# Seminar: editing an antibody against an AsnC-family regulator

Our target is a transcriptional regulator of the AsnC family from Rhodobacterales.

Target sequence: MRCVFVNIRCKPGTSYKVAEDIALREFHSELYSTSGPFDLLLKLYISDKDDVGKFINENLLQIPNIERTETTLTFKAF

Starting antibody, heavy and light variable domains, each numbered sequentially from its first residue: VH: EVQLQQSGAELVRPGALVKLSCKASGFTLTDDSMHWVKQRPEQGLEWIGWIHAGSGRTIYDPRFRGKASITADTSSNTAYLQLSSLTSEDAAVYYCATLRLSYDNAKAYWGQGTTLTVSA VL: DIQMTQSPSSLFASLGGKVTITCKASQDIYSYLAWFQHKPGKGPRLLIHYAEVLAPGIPSRFSGSGSGRDYSFSISNLEPEDIATYYCLQAVKPRTFGGGTKLEIK

This is the structural model for those sequences.
């Protein structure tokens, strides 16, 4: 099991609507609005046996008003 | 303590409309989604749909589109399932539930169920 | 729609024994799978989520495994209170129950 963080940039003025769409899907562990170059930070878990890119394309990037994402894979929690 | 209190049993006629309720306590409904599930003895559990109460957004299983309408009243912390054009196929026990099933945060709370009987 | 095929539809087992139930998804569900116990007159009870993680308060004689489309659930050291119907539920798009498995203990 791998913890994955996804930074999400939304169309201007749509970040809370995107957050609602993600929250409705209920596949995430945590979801936050953030300051800085991205609007949302998504935490989720993906099995080491699964394709992270395929998951993101099939389930996250199909949500309207997402302009881009930046995925951070993690190796170890302290 | 989290509780989901459902409305009482209903006896209705074919073709009628019924509205079932599910009142949440111990958490704020706007923070989660409410699911509705149908249970018939020989058919098992069937997911009807859900509502995100804060936004009012819903998703339905295709088999229940046109049959079911899910709403919520955030001021009373209550979700509703409306069933229209009732037939014998709609006679069942109906559950409301919260079903947060993420890897590191799982919470599943179910109401006690509401029995719906449809008779001429 | 993601379809969930659960097998078998019914089981007979002995006290102290072990049973295994399987669910196959029509497409990858990325371990977003839960297992529920349902007894008459009560709402279902969550046993396992995310394919393999025990819910709080659930004894370790319940277990789950699998990935992709193929998932398994086992109960070891069967007790009389395990008489119930068991369901898998996929939770990636948006929700689909398996057809259920009725467990009886002789």
């Amino acid at each position: 099991m791998r913890c994955v963080f996804v930074n999400i940039r939304c169309k201007p003025g749509t970040s809370y609507k995107v957050a609602e769409d993600i929250a409705l899907r209920e596949f995430h562990s945590e979801l936050y609005s953030t300051s800085g170059p991205f609007d949302l930070l998504l935490k989720l878990y993906i099995s080491d046996k699964d394709d992270v890119g395929k998951f993101i394309n099939e389930n996250l990037l199909q949500i309207p008003n997402i302009e881009r994402t930046e995925t951070t894979l993690t190796f170890k929690a302290f | 303590e989290v509780q989901l209190q459902q409305s009482g049993a209903e006896l209705v006629r074919p073709g009628a409309l019924v509205k079932l309720s599910c009142k949440a306590s111990g958490f704020t409904l706007t923070d989660d989604s409410m699911h509705w599930v149908k249970q018939r003895p020989e058919q098992g559990l069937e997911w009807i749909g859900w509502i995100h109460a804060g936004s009012g957004r819903t998703i339905y299983d295709p088999r229940f589109r046109g049959k079911a309408s899910i709403t919520a009243d955030t001021s009373s912390n209550t979700a509703y399932l409306q069933l229209s054009s009732l037939t014998s196929e709609d006679a069942a026990v109906y559950y409301c539930a919260t079903l947060r099933l993420s890897y590191d945060n799982a919470k599943a709370y179910w109401g006690q169920g509401t029995t719906l009987t449809v008779s001429a | 729609d993601i379809q969930m095929t659960q097998s078998p539809s019914s089981l007979f087992a002995s006290l102290g024994g072990k049973v295994t139930i399987t669910c196959k998804a029509s497409q990858d569900i990325y371990s977003y799978l839960a297992w529920f116990q349902h007894k008459p007159g009560k709402g279902p009870r969550l046993l396992i989520h995310y394919a393999e993680v025990l819910a709080p308060g659930i004894p370790s004689r319940f277990s789950g495994s699998g990935s992709g489309r193929d998932y398994s659930f086992s109960i070891s050291n069967l007790e009389p209170e395990d008489i119930a119907t068991y369901y898998c539920l996929q939770a990636v798009k948006p929700r689909t129950f398996g057809g259920g498995t009725k467990l009886e203990i002789k």

Every structure and every binding effect in this talk is computed by a model; nothing is measured.

## Light p.Glu52Asp

We begin with one edit in CDR-L2, light p.Glu52Asp, which trims an acidic side chain but keeps its charge. The design ranks about the same as the template, so the template stays as it is. Glu52 only grazes the target's Met1, and Asp52 makes no lasting contact at all. With so little at stake before the edit, a flat result is unsurprising.

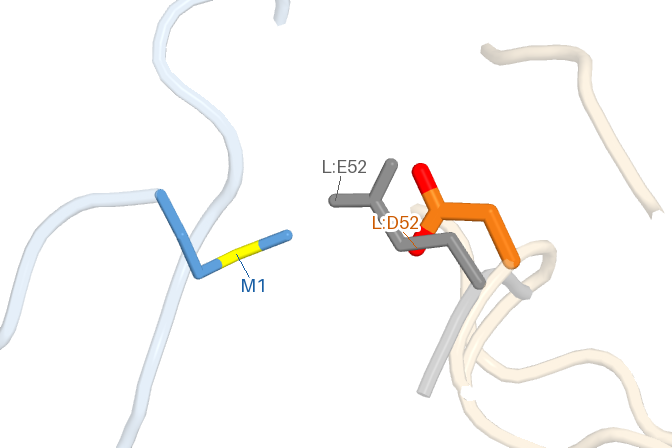
Light p.Glu52Asp in close-up, with the old side chain gray, the new one orange and the target's Met1 blue. Each close-up shows one of several predicted models, with close polar atoms joined by dashes; some don't hold up in repeat predictions, and the text doesn't count them.

## Heavy p.His35Asn and p.Ser55Arg, light p.Ser31Arg and p.Arg95Lys

Next come four edits at once: heavy p.His35Asn in CDR-H1, heavy p.Ser55Arg in CDR-H2, light p.Ser31Arg in CDR-L1 and light p.Arg95Lys in CDR-L3. This design ranks worse, and none of them is kept. Asn35 loses the hydrogen bond that His35 makes to the target's Glu26. Lys95 keeps the salt bridge to Glu26, Arg55 reaches Ala23 as well as Glu20, and Arg31 settles against Ser47. The lost bond may contribute, but four edits together leave the cause open.

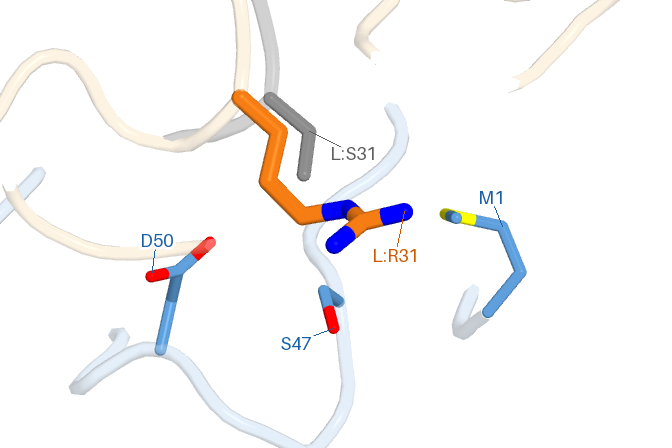
Light p.Ser31Arg beside the target's Met1, Ser47 and Asp50.

## Light p.Tyr32Leu and p.Val92Ser

Two light-chain edits follow: p.Tyr32Leu in CDR-L1 and p.Val92Ser in CDR-L3. The pair ranks about level with the template, which is retained. Leu32 still covers the target's Phe27 and Phe55 but gives up Tyr32's hydrogen bond to the backbone of Phe27. Ser92, meanwhile, gains a hydrogen bond to Asn59. One polar contact goes and another arrives, perhaps with little net effect.

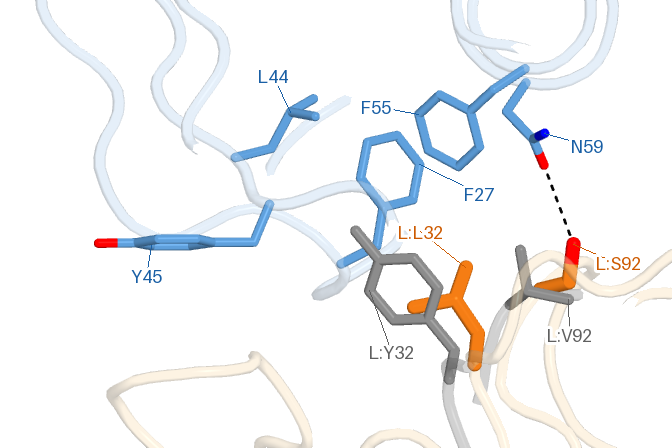
Light p.Tyr32Leu and p.Val92Ser near the target's Phe27, Phe55 and Asn59.

## Light p.Tyr30Phe and p.Ala91Ser

Light p.Tyr30Phe, in CDR-L1, now pairs with light p.Ala91Ser, in CDR-L3. Here we see a predicted gain, and both edits carry forward into the template. Tyr30 lies against the target's Asp50 and Phe55 and hydrogen-bonds to Glu58. Phe30 drops that bond and adds contact with Lys54. Ser91 just grazes Arg25 and Phe27. An aromatic face without a polar group may suit the Phe55 patch, though the two edits are not separated.

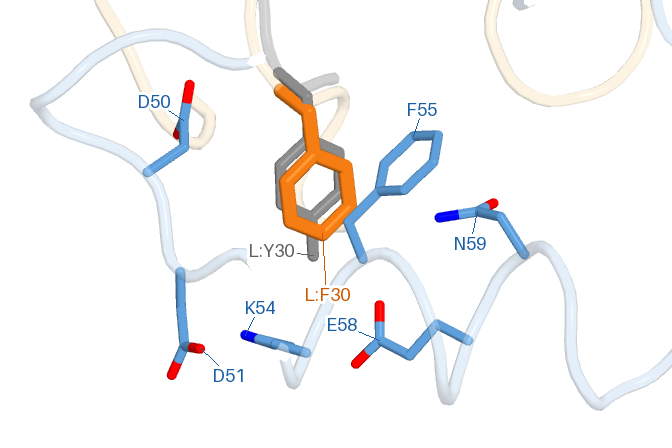
Light p.Tyr30Phe beside the target's Asp50, Lys54, Phe55 and Glu58.

## Heavy p.Tyr103Arg and light p.Tyr32Asp

This design puts a charge at two aromatic positions: heavy p.Tyr103Arg in CDR-H3 and light p.Tyr32Asp in CDR-L1. It ranks far worse, and the template stands. In the template, heavy Tyr103 rests on the target's Met1 and Tyr45, while light Tyr32 covers Phe27 and Phe55. For the variant, the model cannot settle on a reliable arrangement, so its new contacts are unknown. Charge placed against largely nonpolar surface is a plausible reason, but the edits cannot be judged singly.

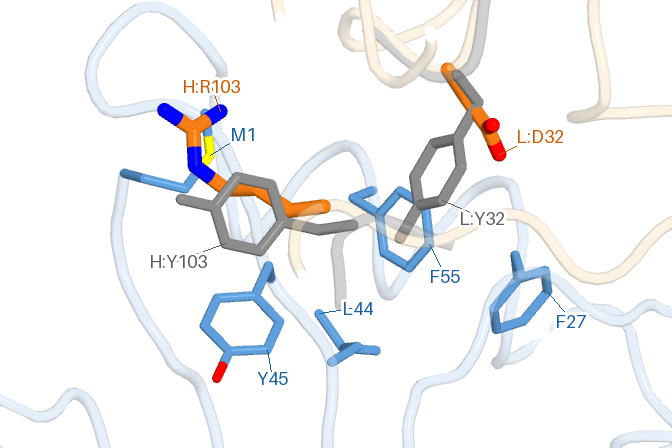
Light p.Tyr32Asp and heavy p.Tyr103Arg, laid onto the earlier design's pose, near the target's Met1, Phe27, Tyr45 and Phe55.

## Heavy p.Asp104Asn and light p.Phe30Leu

Heavy p.Asp104Asn, in CDR-H3, removes a charge; light p.Phe30Leu, in CDR-L1, removes an aromatic ring. Together they are predicted to weaken binding by a large margin, and neither is adopted. Asp104 hydrogen-bonds to the target's Ser29 and touches Tyr45, and Phe30 sits on Asp50, Lys54 and Phe55. Again the variant's placement is too uncertain to read contacts from. Losing the ring at position 30 may matter, but so may the change at 104.

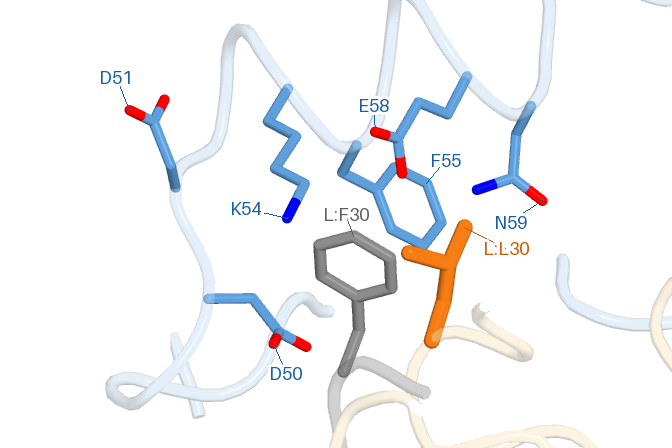
Light p.Phe30Leu near the target's Asp50, Lys54 and Phe55.

## Heavy p.Ser33Leu and p.His52Tyr, light p.Glu52Asp and p.Pro94Leu

Four edits arrive together: heavy p.Ser33Leu in CDR-H1, heavy p.His52Tyr in CDR-H2, light p.Glu52Asp in CDR-L2 and light p.Pro94Leu in CDR-L3. The set ranks better and becomes the template. Leu33 swaps a hydrogen bond to the target's Glu26 for contact with Leu24 and Glu26, and Tyr52 now lies on Glu20 and Leu24. The two light-chain replacements touch nothing steadily. Added nonpolar surface around Leu24 is a reasonable explanation, although no single edit earns the credit.

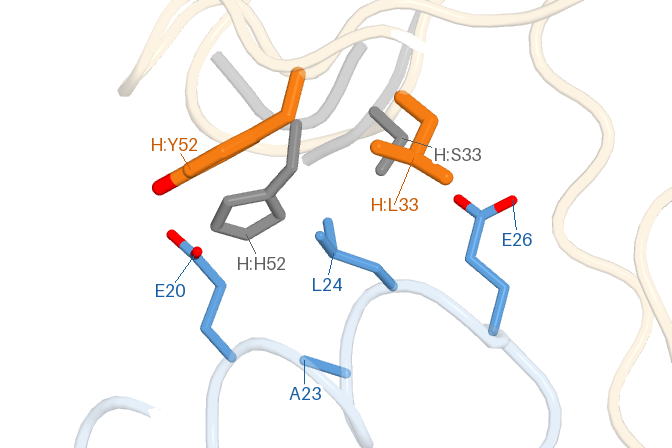
Heavy p.Ser33Leu and p.His52Tyr around the target's Glu20, Ala23, Leu24 and Glu26.

## Heavy p.Trp50Leu and p.Asp104Asn, light p.Ser31Ala and p.Tyr32Leu

Now four side chains are cut back or neutralized: heavy p.Trp50Leu in CDR-H2, heavy p.Asp104Asn in CDR-H3, and light p.Ser31Ala and p.Tyr32Leu in CDR-L1. The result is a predicted loss, and the template is unchanged. Leu50 only brushes the target's Leu24, which Trp50 covers. Asn104 keeps the bond to Ser29 but leaves Tyr45. Ala31 loses a hydrogen bond to Asp50, and Leu32 lets go of Phe55. The shared theme is lost contact, with no way to rank the four.

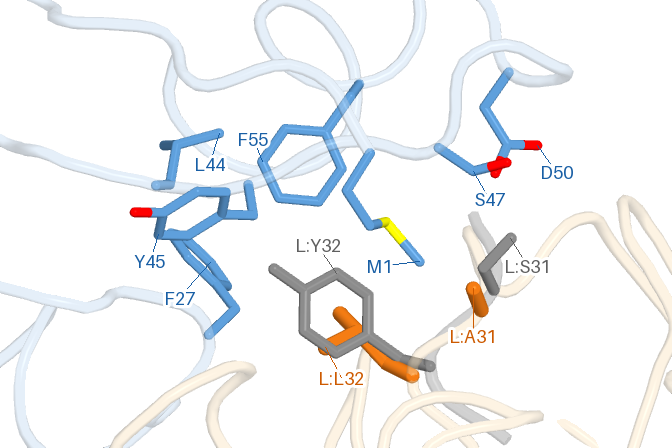
Light p.Tyr32Leu and p.Ser31Ala near the target's Phe27, Ser47, Asp50 and Phe55.

## Light p.Phe30Arg and p.Ser91Tyr

Back in the light chain, p.Phe30Arg changes CDR-L1 and p.Ser91Tyr changes CDR-L3. This one ranks far worse, so we leave both behind. Arg30 has no steady contact where Phe30 covers the target's Asp50, Lys54 and Phe55. Tyr91 does reach His28, but the whole binder shifts, and heavy Leu33 comes off Leu24. A charged side chain may be a poor stand-in for the ring at position 30, though the bulkier Tyr91 could also drive the shift.

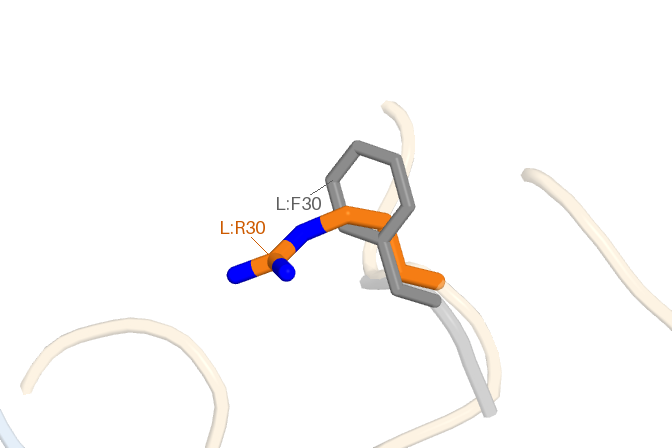
Light p.Phe30Arg, with the old binder laid onto the new pose and no target residue close enough to be drawn.

## Heavy p.Arg100Lys and light p.Tyr32Phe

Two conservative edits come next: heavy p.Arg100Lys in CDR-H3 and light p.Tyr32Phe in CDR-L1. The ranking hardly moves, and the template is kept. Lys100 preserves the positive charge beside the target's Glu26 and still hydrogen-bonds to His28. Phe32 gives up the bond to Phe27's backbone but stays against Phe27 and Phe55. Keeping the charge in one place and the ring in the other probably explains the level result.

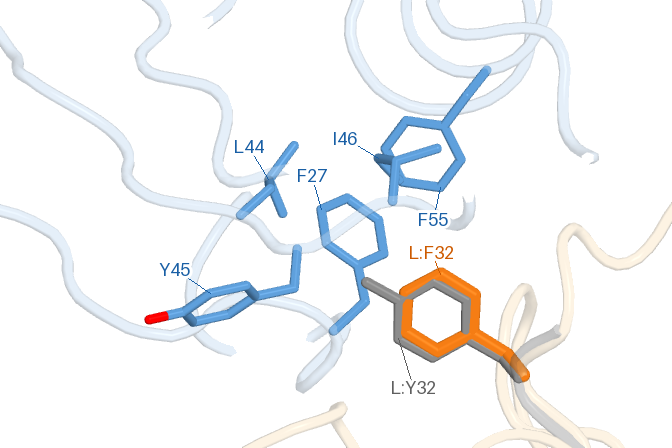
Light p.Tyr32Phe near the target's Phe27, Tyr45 and Phe55.

## Heavy p.Ser102Ala

A single CDR-H3 edit, heavy p.Ser102Ala, takes away one hydroxyl. The design ranks about the same, and the template remains. Ser102 touches the target's Phe27 and hydrogen-bonds to the backbone of His28; Ala102 keeps only the Phe27 contact. Because this edit stands alone, we can infer that the hydrogen bond adds little to predicted binding.

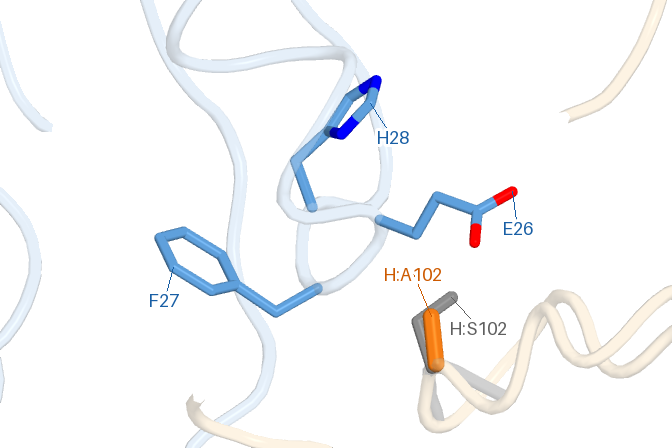
Heavy p.Ser102Ala beside the target's Glu26, Phe27 and His28.

## Heavy p.Tyr52Arg and p.Arg57Trp, light p.Asp28His and p.Ser31Ala

Heavy p.Tyr52Arg and p.Arg57Trp alter CDR-H2, while light p.Asp28His and p.Ser31Ala alter CDR-L1. The combination is predicted to weaken binding severely, and the template holds. Arg52 gains a salt bridge to the target's Glu20, but Trp57 loses Arg57's salt bridges to Glu20 and Asp21. His28 likewise gives up a salt bridge to Lys54, and Ala31 a hydrogen bond to Asp50. Lost charge pairing is the likeliest thread, shared among several edits.

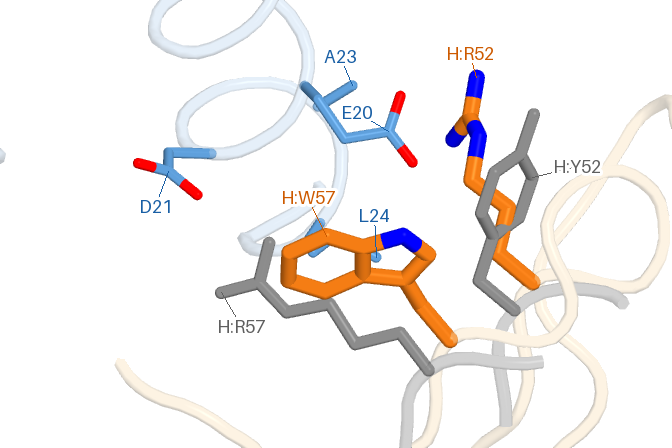
Heavy p.Arg57Trp and p.Tyr52Arg near the target's Glu20, Asp21 and Leu24.

## Heavy p.Tyr103Ile

Heavy p.Tyr103Ile tests CDR-H3 by itself, replacing an aromatic side chain with a branched aliphatic one. It ranks worse, and Tyr103 stays in the template. Ile103 still rests on the target's Tyr45 and even touches Met1. Elsewhere, heavy Ser102 loses its bond to His28's backbone and light Tyr50 its bond to Tyr45's backbone. Grease alone seems not to replace the aromatic ring here.

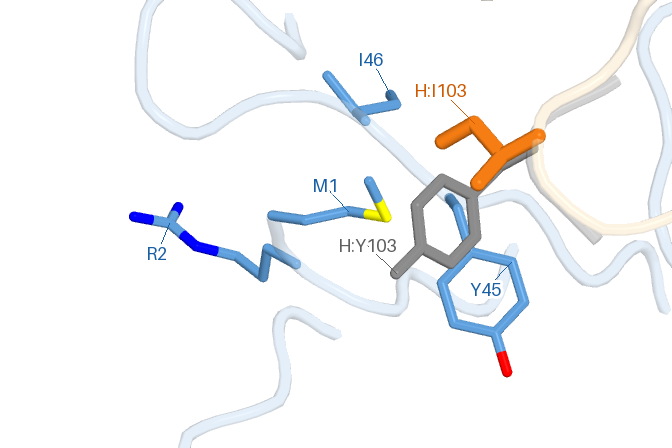
Heavy p.Tyr103Ile beside the target's Met1 and Tyr45.

## Heavy p.Leu101Ile, p.Tyr103Ile and p.Asp104Trp, light p.Val92Ser

CDR-H3 takes three edits, heavy p.Leu101Ile, p.Tyr103Ile and p.Asp104Trp, alongside light p.Val92Ser in CDR-L3. The design ranks far worse and is set aside. Trp104 keeps contact with the target's Tyr45 but loses Asp104's hydrogen bond to Ser29. Ile101 grazes Glu26 just as Leu101 does, and Ser92 gains hydrogen bonds to Asn59. Tyr103Ile alone already costs something in prediction; the lost polar contact at 104 may deepen the drop.

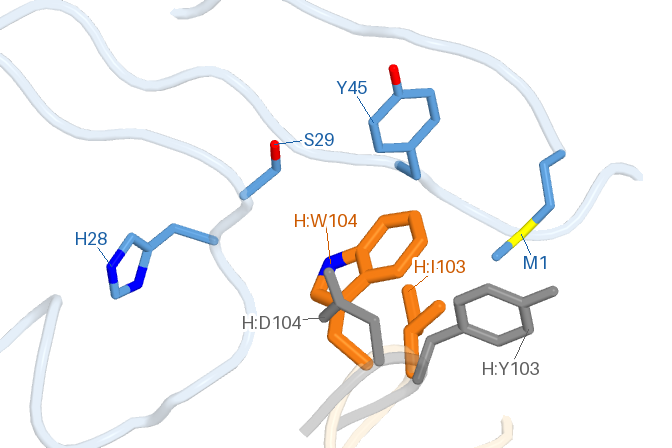
Heavy p.Asp104Trp and p.Tyr103Ile, with the old binder laid onto the new pose, near the target's Met1, Ser29 and Tyr45.

## Heavy p.Asp32Tyr, p.Leu33Ser and p.Gly54Ser, light p.Phe30Tyr

This design combines heavy p.Asp32Tyr and p.Leu33Ser in CDR-H1, heavy p.Gly54Ser in CDR-H2 and light p.Phe30Tyr in CDR-L1. It comes out worse than the template, which is retained. Ser33 leaves the target's Leu24, and Tyr30 regains a hydrogen bond to Glu58 while leaving Lys54. Tyr32 removes a negative charge near Glu26, and Ser54 touches nothing. Less nonpolar contact is one possible reason, but the mixture hides each edit's share.

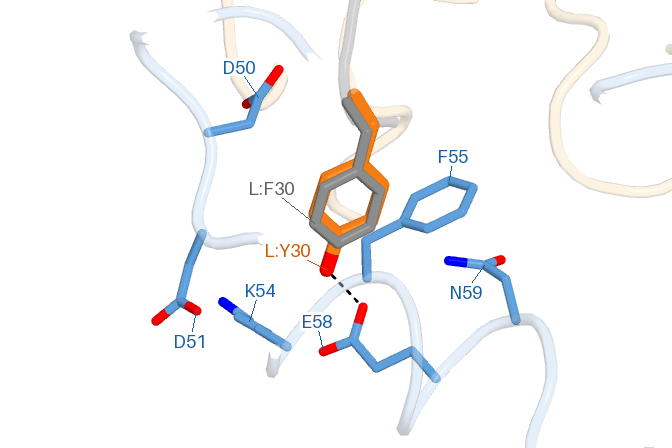
Light p.Phe30Tyr near the target's Asp50, Lys54, Phe55 and Glu58.

## Heavy p.Leu33Ser, p.Arg100Lys and p.Ala106Pro, light p.Tyr32Phe

Heavy p.Leu33Ser returns in CDR-H1, with heavy p.Arg100Lys and p.Ala106Pro in CDR-H3 and light p.Tyr32Phe in CDR-L1. Predicted binding is about even, and the template does not change. Ser33 trades contact with the target's Leu24 for a hydrogen bond to Glu26. Lys100 stays by Glu26, Phe32 stays on Phe27 and Phe55, and Pro106 touches nothing. So Leu33 may not be essential, unless a companion edit offsets its loss.

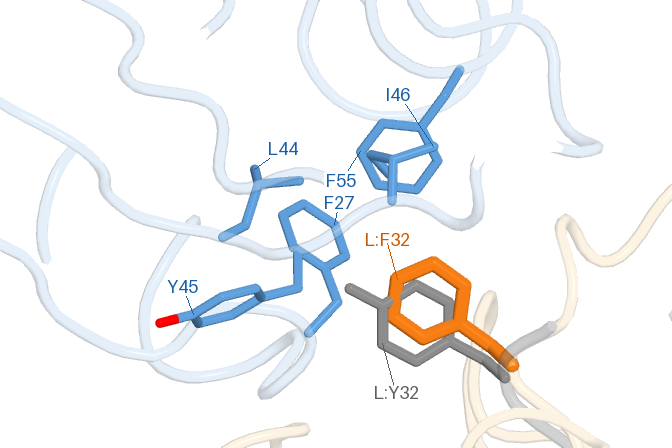
Light p.Tyr32Phe near the target's Phe27, Ile46 and Phe55.

## Heavy p.Asp32Tyr

Finally, heavy p.Asp32Tyr is tried alone in CDR-H1. It ranks better and joins the template. Asp32 places a negative charge close to the target's Glu26, and Tyr32 only skims that residue. Heavy His35 loses its hydrogen bond to Glu26, yet the prediction still improves. Relief from like-charge repulsion is the simplest inference.

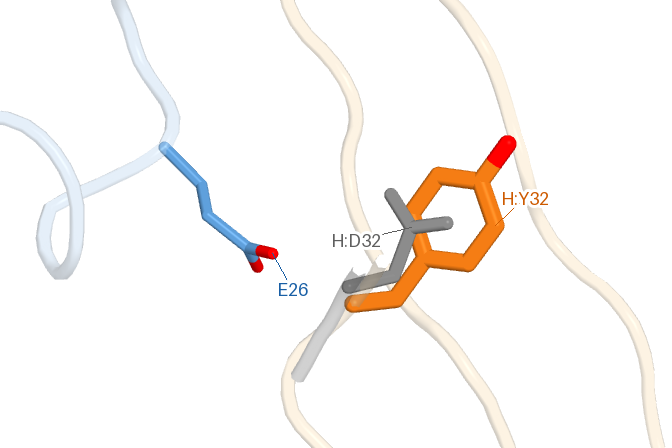
Heavy p.Asp32Tyr beside the target's Glu26.

## The final design

That last template is the best design of the series, and it ranks far better than the start. It carries heavy p.Asp32Tyr, p.Ser33Leu and p.His52Tyr, with light p.Tyr30Phe, p.Glu52Asp, p.Ala91Ser and p.Pro94Leu.

Final antibody, heavy and light variable domains: VH: EVQLQQSGAELVRPGALVKLSCKASGFTLTDYLMHWVKQRPEQGLEWIGWIYAGSGRTIYDPRFRGKASITADTSSNTAYLQLSSLTSEDAAVYYCATLRLSYDNAKAYWGQGTTLTVSA VL: DIQMTQSPSSLFASLGGKVTITCKASQDIFSYLAWFQHKPGKGPRLLIHYADVLAPGIPSRFSGSGSGRDYSFSISNLEPEDIATYYCLQSVKLRTFGGGTKLEIK

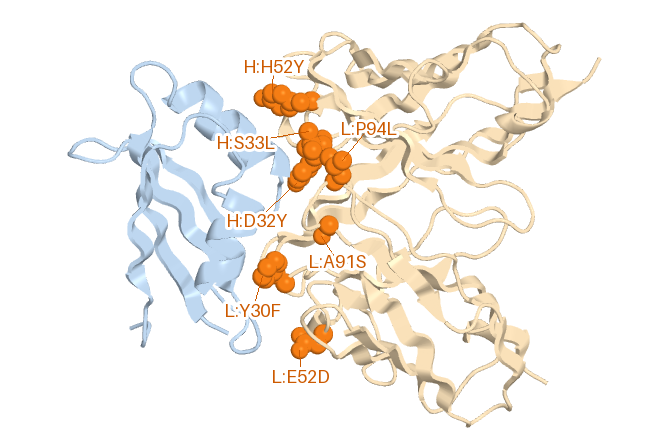
The whole final complex, target pale blue and binder pale orange, with the side chains that differ from the start as orange spheres.

## What this target wants from a binder

The predictions favor aromatic side chains at two places. Heavy Tyr103, over the target's Met1 and Tyr45, has the clearest support, since isoleucine alone ranks worse. Light position 30, by Phe55, does best with Phe; Tyr, Leu and Arg all appear in weaker designs, though never alone. Light position 32 tolerates Phe, and Leu in one pairing, so nonpolar cover of Phe27 and Phe55 seems to matter more than the hydroxyl.

Charge should complement the target. Avoid an acid at heavy 32, near Glu26. Positive charge at heavy 100 suits Glu26, as Arg or Lys. Keeping heavy Arg57 opposite Glu20 and Asp21, light Asp28 opposite Lys54, and heavy Asp104 by Ser29 looks prudent, though their replacements were tested only in groups.

Around Leu24, heavy Trp50 and Tyr52 offer useful nonpolar surface, again without isolated proof, and Leu33 looks helpful but perhaps replaceable. The hydroxyl of heavy Ser102 appears dispensable. Above all, the predictions advise against putting a charge where an aromatic ring already covers the target's nonpolar patches.